# Reading a Nanobody Interface on an Acyl-CoA Thioesterase

## The starting design and how it sits

The target is an acyl-CoA thioesterase from an Acidobacteriota bacterium, possibly one domain of it. The binder is a nanobody. Both chains are numbered sequentially from their first residue, not by an antibody scheme.

Target sequence: MRRAVTAVRVRYPEVDRMGVVHHTHFFVWFEIGRTELLRHLGCTYAELEEQGIFMPVVEVFCRYRSPARYDELLEVETALQEVSISRVAFSYHLRRTGSDRVLAEGRTVHATVNRGGEVIRLPVTYRDLLSRP

Starting design: QVQLQESGGGLVQAGGSLRLSCAASGTIFIVFDMGWYRQAPGKEREFVATIGLAGTTSYADSVKGRFTISRDNAKNTVYLQMNSLKPEDTAVYYCAVWALLEGSGGRVKPYWGQGTQVTVSS

The two are predicted to dock like this:
Amino acid sequence: MRRAVTAVRVRYPEVDRMGVVHHTHFFVWFEIGRTELLRHLGCTYAELEEQGIFMPVVEVFCRYRSPARYDELLEVETALQEVSISRVAFSYHLRRTGSDRVLAEGRTVHATVNRGGEVIRLPVTYRDLLSRP
Amino acid sequence: QVQLQESGGGLVQAGGSLRLSCAASGTIFIVFDMGWYRQAPGKEREFVATIGLAGTTSYADSVKGRFTISRDNAKNTVYLQMNSLKPEDTAVYYCAVWALLEGSGGRVKPYWGQGTQVTVSS
Repeated sequence: MRRAVTAVRVRYPEVDRMGVVHHTHFFVWFEIGRTELLRHLGCTYAELEEQGIFMPVVEVFCRYRSPARYDELLEVETALQEVSISRVAFSYHLRRTGSDRVLAEGRTVHATVNRGGEVIRLPVTYRDLLSRP
Repeated sequence: QVQLQESGGGLVQAGGSLRLSCAASGTIFIVFDMGWYRQAPGKEREFVATIGLAGTTSYADSVKGRFTISRDNAKNTVYLQMNSLKPEDTAVYYCAVWALLEGSGGRVKPYWGQGTQVTVSS
């Protein structure tokens, strides 16, 4: 299964003075989630970058449903949505631990680029690795 | 629009240190990936280091253990601490950020600084 659940705890610097997490911090948690998913798949950012493959974010979407608050334990469910010749897309569902209620859902699209920042084809070995069931 | 202000370059003797800074400002909703690239005379631009929004870092092999990238998300600023500098580190260093601007509909674009010269003398 090309998905992973990652636990994160809301920290004090992530909240406003009302104790509510600023919604842009959800993207921090999405990055944590996709980083861990790639690690589980055996295809870390570090390994890709050693091979001259970089995956900067080029599109984002986030739907905010409910606030997150200081000291909550959250779970980021990250799934690999699409692996194409030059793009990789992830989806995200954020929940409190022990709850089925989605606090936020998101999507990020990443271009595959070389060391100079030019779009490249993702080599077939990595496309196969990321596409495995 | 995004403005990138780079600073910290200069002339230093081999073995010395420099700290580069790059601040992104403008109508920015969020800055995702930030990084440093460099270009020596007669060579293509090459990757030096990147840091993601959550702090995930990556380094070119040639700088691992000597350079450290960091960022301050509140200031949209990325730093490069360069230690144990070698003459082959001589280059123009470019800041790059992948930023989502307010009102841009979710599209994240790369923005590049104008570069700062680092010269390491032997």

Everything reported here, structures and outcomes alike, is a model's prediction; none of it has been measured in the laboratory.

In the modelled complex, CDR1 and CDR2 lie along a target helix that offers greasy F27 and V28 beside acidic E31. Binder F29, I30, F32 and L53 supply hydrophobic contact, mostly to F27 and its neighbours. The backbones of L53 and A54 hydrogen-bond to E31, the T56 side chain also bonds to E31, and S58 reaches E49. Binder D33 sits uncomfortably near E31, like charge to like, but its side chain hydrogen-bonds to the backbone of target V57. In CDR3, W98 covers target P56, while G106 and V108 pair backbone to backbone with V60 and V58 on a target strand. Framework residues R45 and F47 touch a loop around R115.

Each step below changes the best design so far and is compared with it.

## CDR1 and CDR3, beside the helix and the strand

Problem: F32W/D33V alters two neighbours in CDR1. How does the pair fare against the starting design?

Solution: It ranks far lower, so the starting design stays. F32 had packed on target F27, V57 and V60, and D33 had bonded to the V57 backbone. The model settles on no reliable placement for the new pair. One likely factor is that valine's side chain cannot hydrogen-bond as aspartate's does.

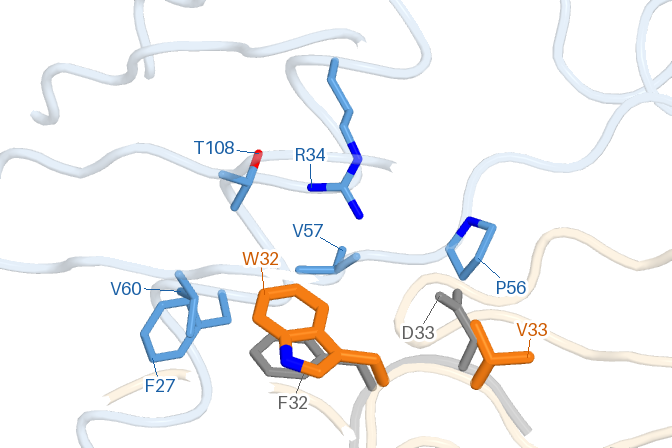
Close-up of F32W/D33V near target F27, P56, V57 and V60, with the old side chains gray, the new ones orange and the target's residues blue. Throughout, dashed lines are the polar contacts of just the one model drawn; the discussion ignores those that don't recur across predictions.

Problem: I30L/G106R joins a small change in CDR1 to a large one in CDR3. What happens?

Solution: The design ranks higher and becomes the best so far. L30 keeps the contacts of I30 with target T24 and F27. R106 keeps the backbone pairing with V60 and adds a side chain that lies against V60 and F61. That extra surface may help, but the two substitutions are not separated here.

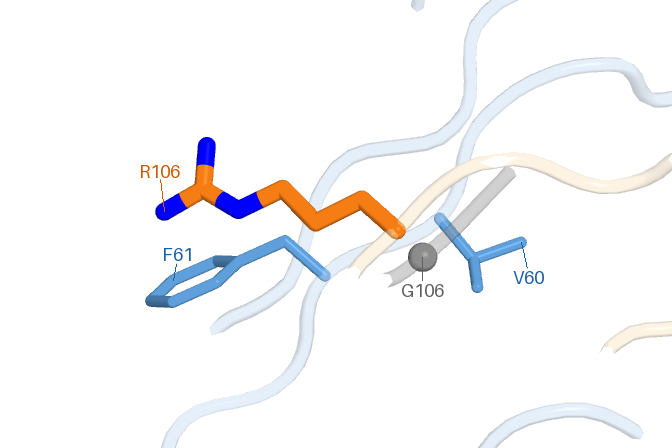
Close-up of G106R beside target V60 and F61.

Problem: A54H/G55Y/R106W/V108N changes two CDR2 and two CDR3 positions. Does the interface hold?

Solution: The modelled interface deteriorates badly, and the substitutions are dropped. None of the four new residues has a trustworthy position. Before, V108 nestled among target V57, V58, E59 and V60; polar asparagine is probably a poorer match for those valines, though the blame cannot be assigned to one change.

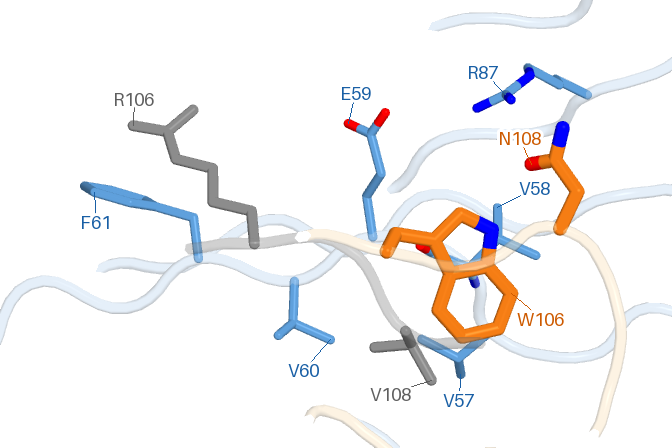
R106W and V108N laid onto the earlier design's pose, near target V57, V58, V60 and F61.

Problem: R106N swaps a long, charged side chain for a short, polar one. What does it do alone?

Solution: It scores about level, so R106 stays. N106 keeps the backbone pairing with target V60 but loses the side-chain contact with V60 and F61. That contact seems to matter little by itself.

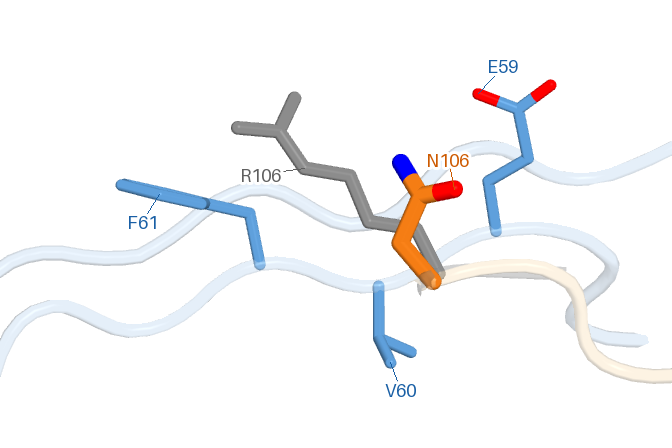
Close-up of R106N near target E59, V60 and F61.

Problem: L30V/L53F trims a CDR1 side chain and enlarges one in CDR2. Where does this leave the design?

Solution: Far below the best design so far, which is kept. L30 had packed on target T24 and F27; L53 had packed on F27 and V28 while its backbone bonded to E31. The new pair has no dependable pose. Phenylalanine's extra bulk may suit the helix poorly, but valine changed alongside it.

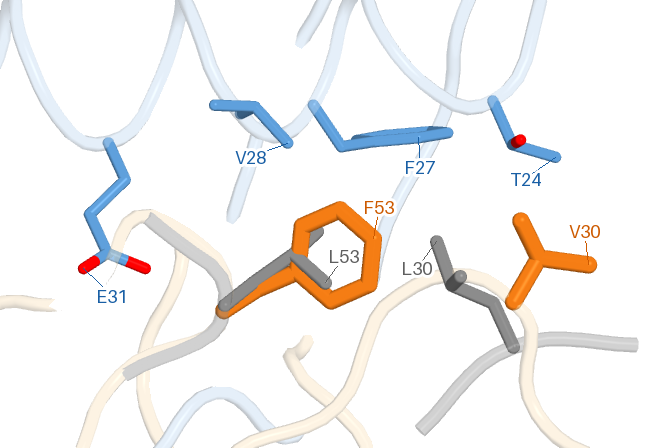
L30V and L53F laid onto the earlier design's pose, near target T24, F27, V28 and E31.

## The tip of CDR2 and the acidic patch

Problem: G55H puts a ring where glycine has no side chain. Is there a difference?

Solution: Hardly any; the ranking is about the same and G55 remains. H55, like G55, only grazes target E31, and S58 loses its packing on E49. A side chain that meets so little of the target probably has little to offer.

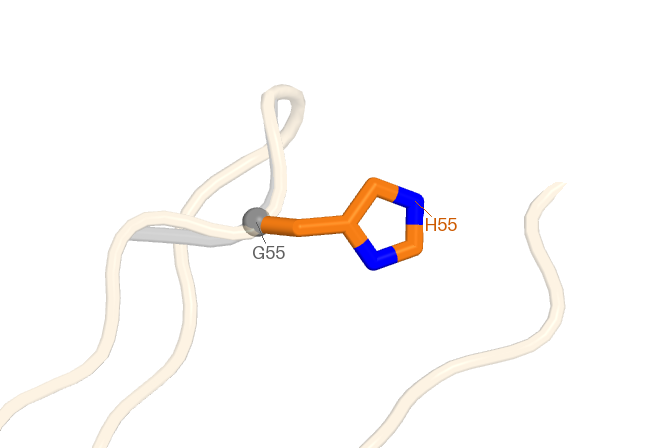
Close-up of G55H at the tip of CDR2, with no target residue near enough to draw.

Problem: R106T returns to CDR3 with a small side chain that can hydrogen-bond. How does it compare with arginine?

Solution: The two are predicted to bind about equally well, and R106 is retained. T106 bonds to target E59, keeps the backbone pairing with V60 and still packs on V60, but gives up F61. Elsewhere, binder K64 gains a salt bridge with E50. These gains and losses may roughly cancel.

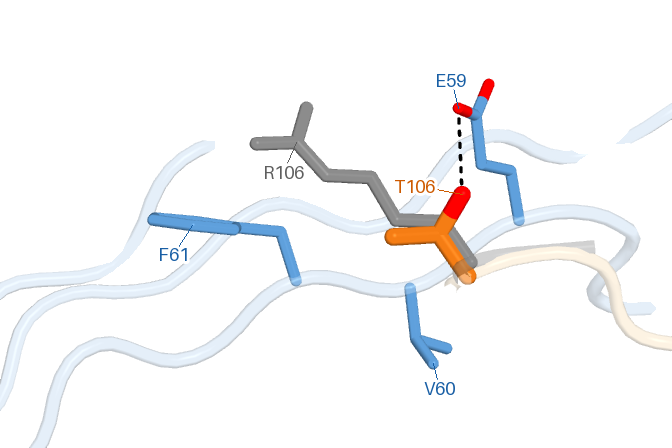
Close-up of R106T near target E59, V60 and F61.

Problem: G52R places a long, positive side chain in CDR2. What follows?

Solution: The design is predicted to bind better and is the new best so far. G52 had only brushed target E31; R52 packs on E31 and Y45 and forms salt bridges with E31 and E49. Opposite charges are the likely reason. D33 also gains contact with P56, although A54 loses V28 and T56 loses its backbone bond to E31.

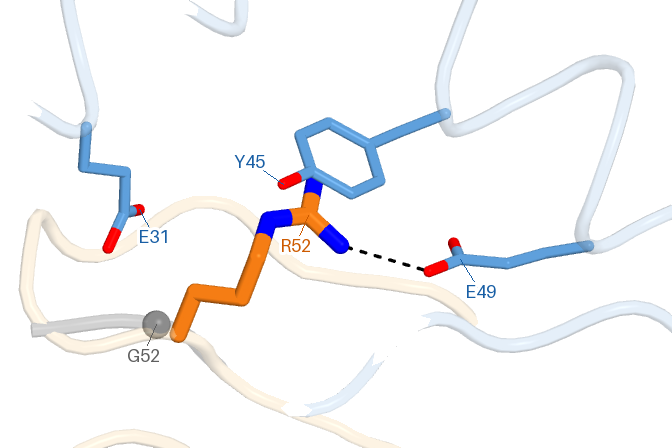
Close-up of G52R near target E31, Y45 and E49.

Problem: G55L tries a greasy side chain at the CDR2 tip. Does it register?

Solution: The score barely moves, and G55 stays. L55 makes the same glancing contact with target E31 as glycine did, so there is little greasy surface for it to cover.

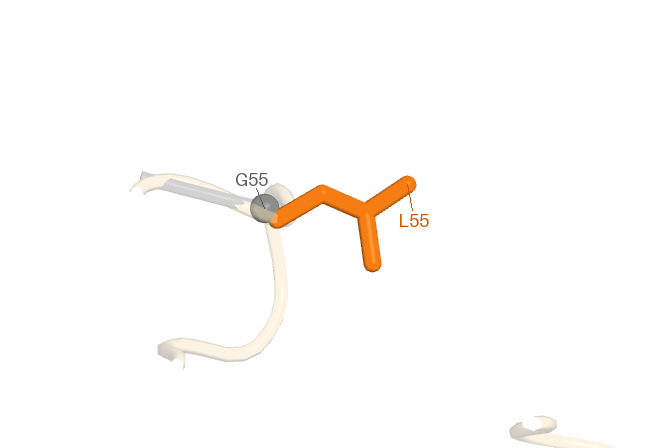
Close-up of G55L at the tip of CDR2, with no target residue near enough to draw.

## CDR3 on the strand, CDR2 on the acids

Problem: R106L/V108A changes two CDR3 residues that pair with the target strand. What is the result?

Solution: It ranks far lower and is not carried forward. Both backbone pairings survive, with target V60 and V58. A108, however, packs only on V58, where V108 also covered V57, E59 and V60; L106 loses F61. R107 gains a salt bridge with E59, yet D33 loses its bond to the V57 backbone. Alanine's smaller surface is a plausible cost, not an isolated one.

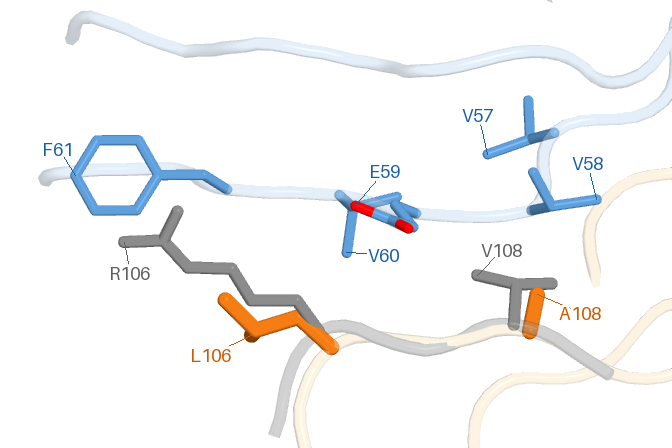
Close-up of R106L and V108A along target V57, V58, E59, V60 and F61.

Problem: R52A cuts the CDR2 arginine back to a stub. How much changes?

Solution: The design scores below the best so far, and R52 is kept. A52 only skims target E31, and the salt bridges with E31 and E49 are gone, as is the packing on Y45. Losing the positive charge probably accounts for much of the drop.

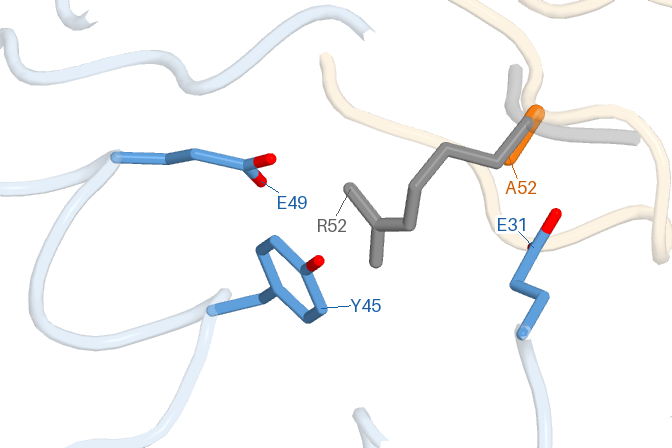
Close-up of R52A near target E31, Y45 and E49.

Problem: L30I/D33N/R52Y/R106V spreads four substitutions over three loops. Can they work together?

Solution: The group is predicted to bind worse and is set aside. I30 matches L30's contacts. Y52 packs on target E31, Y45 and E49 and hydrogen-bonds to E49, but has no charge for a salt bridge. N33 only grazes P56 and loses the bond to the V57 backbone. V106 keeps its pairing with V60. Weaker anchoring at 33 and 52 may contribute, though nothing separates the four.

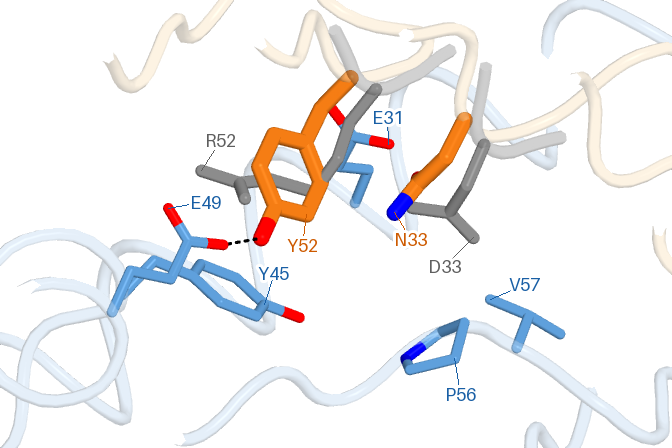
Close-up of D33N and R52Y near target E31, Y45, E49, P56 and V57.

Problem: R52I offers a greasy, uncharged side chain at the same CDR2 position. How does it do?

Solution: Much worse than the best design so far, so R52 remains. The model finds no reliable place for I52, and the arginine's salt bridges with target E31 and E49 cannot form without a charge. Why isoleucine falls further than alanine is not explained by the contacts.

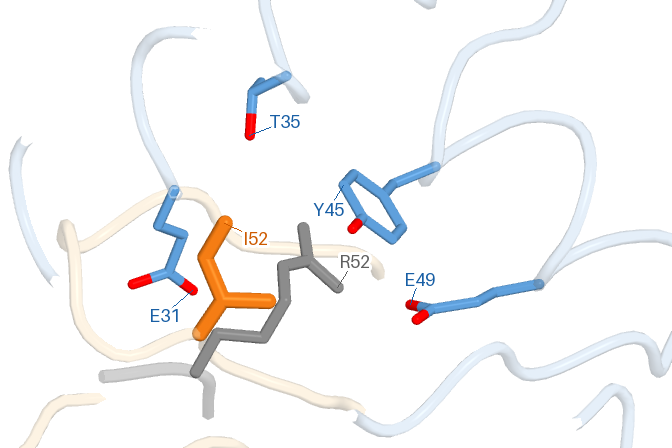
Close-up of R52I near target E31, T35, Y45 and E49.

## Three loops around P56 and V57

Problem: L53Y/W98L/R107L/V108W reshapes CDR2 and CDR3 at once. What becomes of the interface?

Solution: It deteriorates severely, and the best design so far is unchanged. L53 had packed on target F27 and V28, W98 on P56, and V108 on the V57 to V60 stretch; R107 did little. None of the replacements is placed with confidence. Tryptophan may be too large for V108's site, but four changes came together.

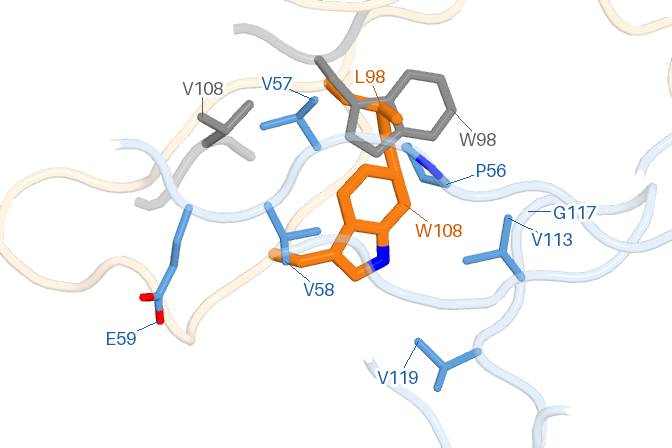
W98L and V108W laid onto the earlier design's pose, near target P56, V57, V58 and E59.

Problem: D33V tests this CDR1 substitution alone. What does it show?

Solution: It ranks lower, and D33 is retained. V33 has no steady contact with the target, whereas D33 packed on P56 and bonded to the V57 backbone. Valine's side chain cannot replace that hydrogen bond, the likeliest reason for the loss.

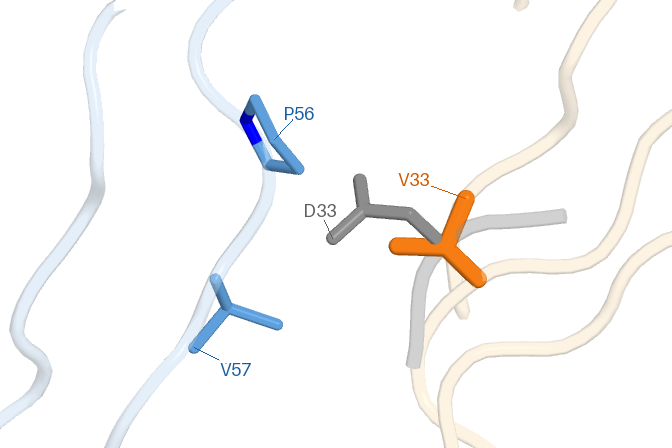
Close-up of D33V near target P56 and V57.

Problem: F32I/R106L pairs a smaller CDR1 side chain with a greasy CDR3 one. Is the trade worthwhile?

Solution: The pair scores far below the best design so far and is rejected. L106 keeps R106's contacts with target V60 and F61. I32 touches only V57, missing F27 and V60, while D33 loses both its packing on P56 and its bond to the V57 backbone. The loss of that polar anchor may matter, but the cause is not isolated.

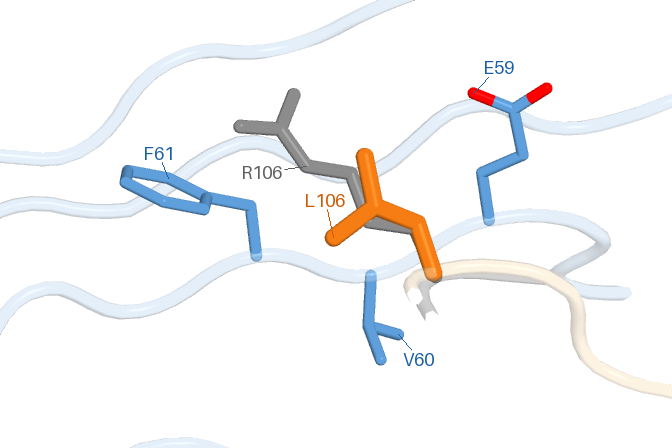
Close-up of R106L near target E59, V60 and F61.

Problem: L30I/F32L/T56P/W98Y touches all three loops. Where does it land?

Solution: It ranks higher and is carried forward. I30 keeps L30's contacts, and Y98 still packs on target P56, now with a more polar ring. L32 touches only V57, and P56 of the binder, like T56, merely grazes E31. F29 gains a backbone bond to H23 and packing on F27; S58 gains F54. Y98's retained aromatic contact may help, but no single substitution earns the credit.

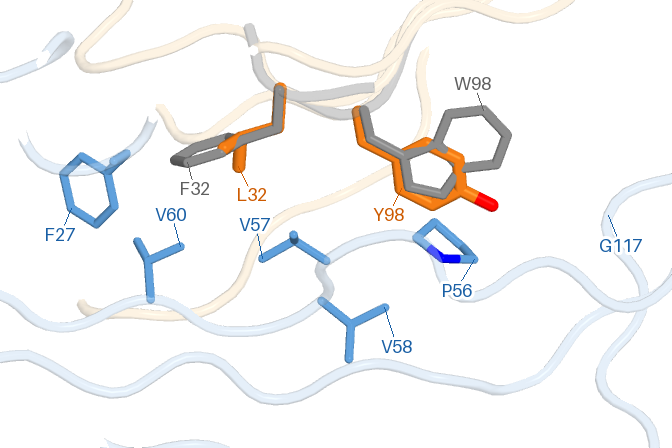
Close-up of F32L and W98Y near target F27, P56, V57 and V60.

This is the overall best design, and it ranks far above the start. It differs there by F32L, G52R, T56P, W98Y and G106R; position 30 is isoleucine again.

Final design: QVQLQESGGGLVQAGGSLRLSCAASGTIFIVLDMGWYRQAPGKEREFVATIRLAGPTSYADSVKGRFTISRDNAKNTVYLQMNSLKPEDTAVYYCAVYALLEGSGRRVKPYWGQGTQVTVSS

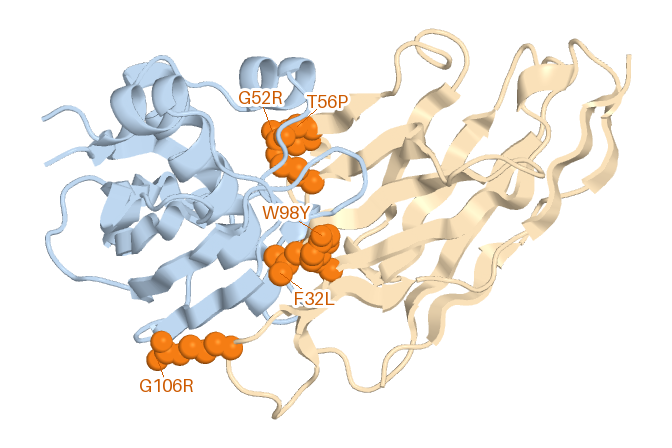
The whole final complex, with the target pale blue, the binder pale orange and the side chains that differ from the start as orange spheres.

## What this target wants from a binder

The predictions favor a positive charge facing target E31 and E49. R52 has the clearest support: gaining it helps, and alanine or isoleucine alone costs rank. D33 is also worth keeping for its bond to the V57 backbone, since valine alone does worse.

Against the helix, medium-sized greasy side chains look suitable: leucine or isoleucine at 30, and leucine at 53. Aromatic replacements at 53 appear only in groups that fail, so caution there is reasonable but unproven. Position 32 accepts leucine in the final combination, while tryptophan and isoleucine occur in losing ones.

On the strand, V108 fills a greasy site; asparagine, alanine and tryptophan all accompany large losses, never alone. At 106 the backbone pairing with V60 persists wherever the pose is clear, and arginine, asparagine and threonine score alike. An aromatic at 98 suits P56, as either tryptophan or tyrosine. The tip at 55 gains nothing from histidine or leucine.

What to avoid, then, is removing the charge at 52 or the polar anchor at 33, and, more tentatively, changing the size or polarity of V108.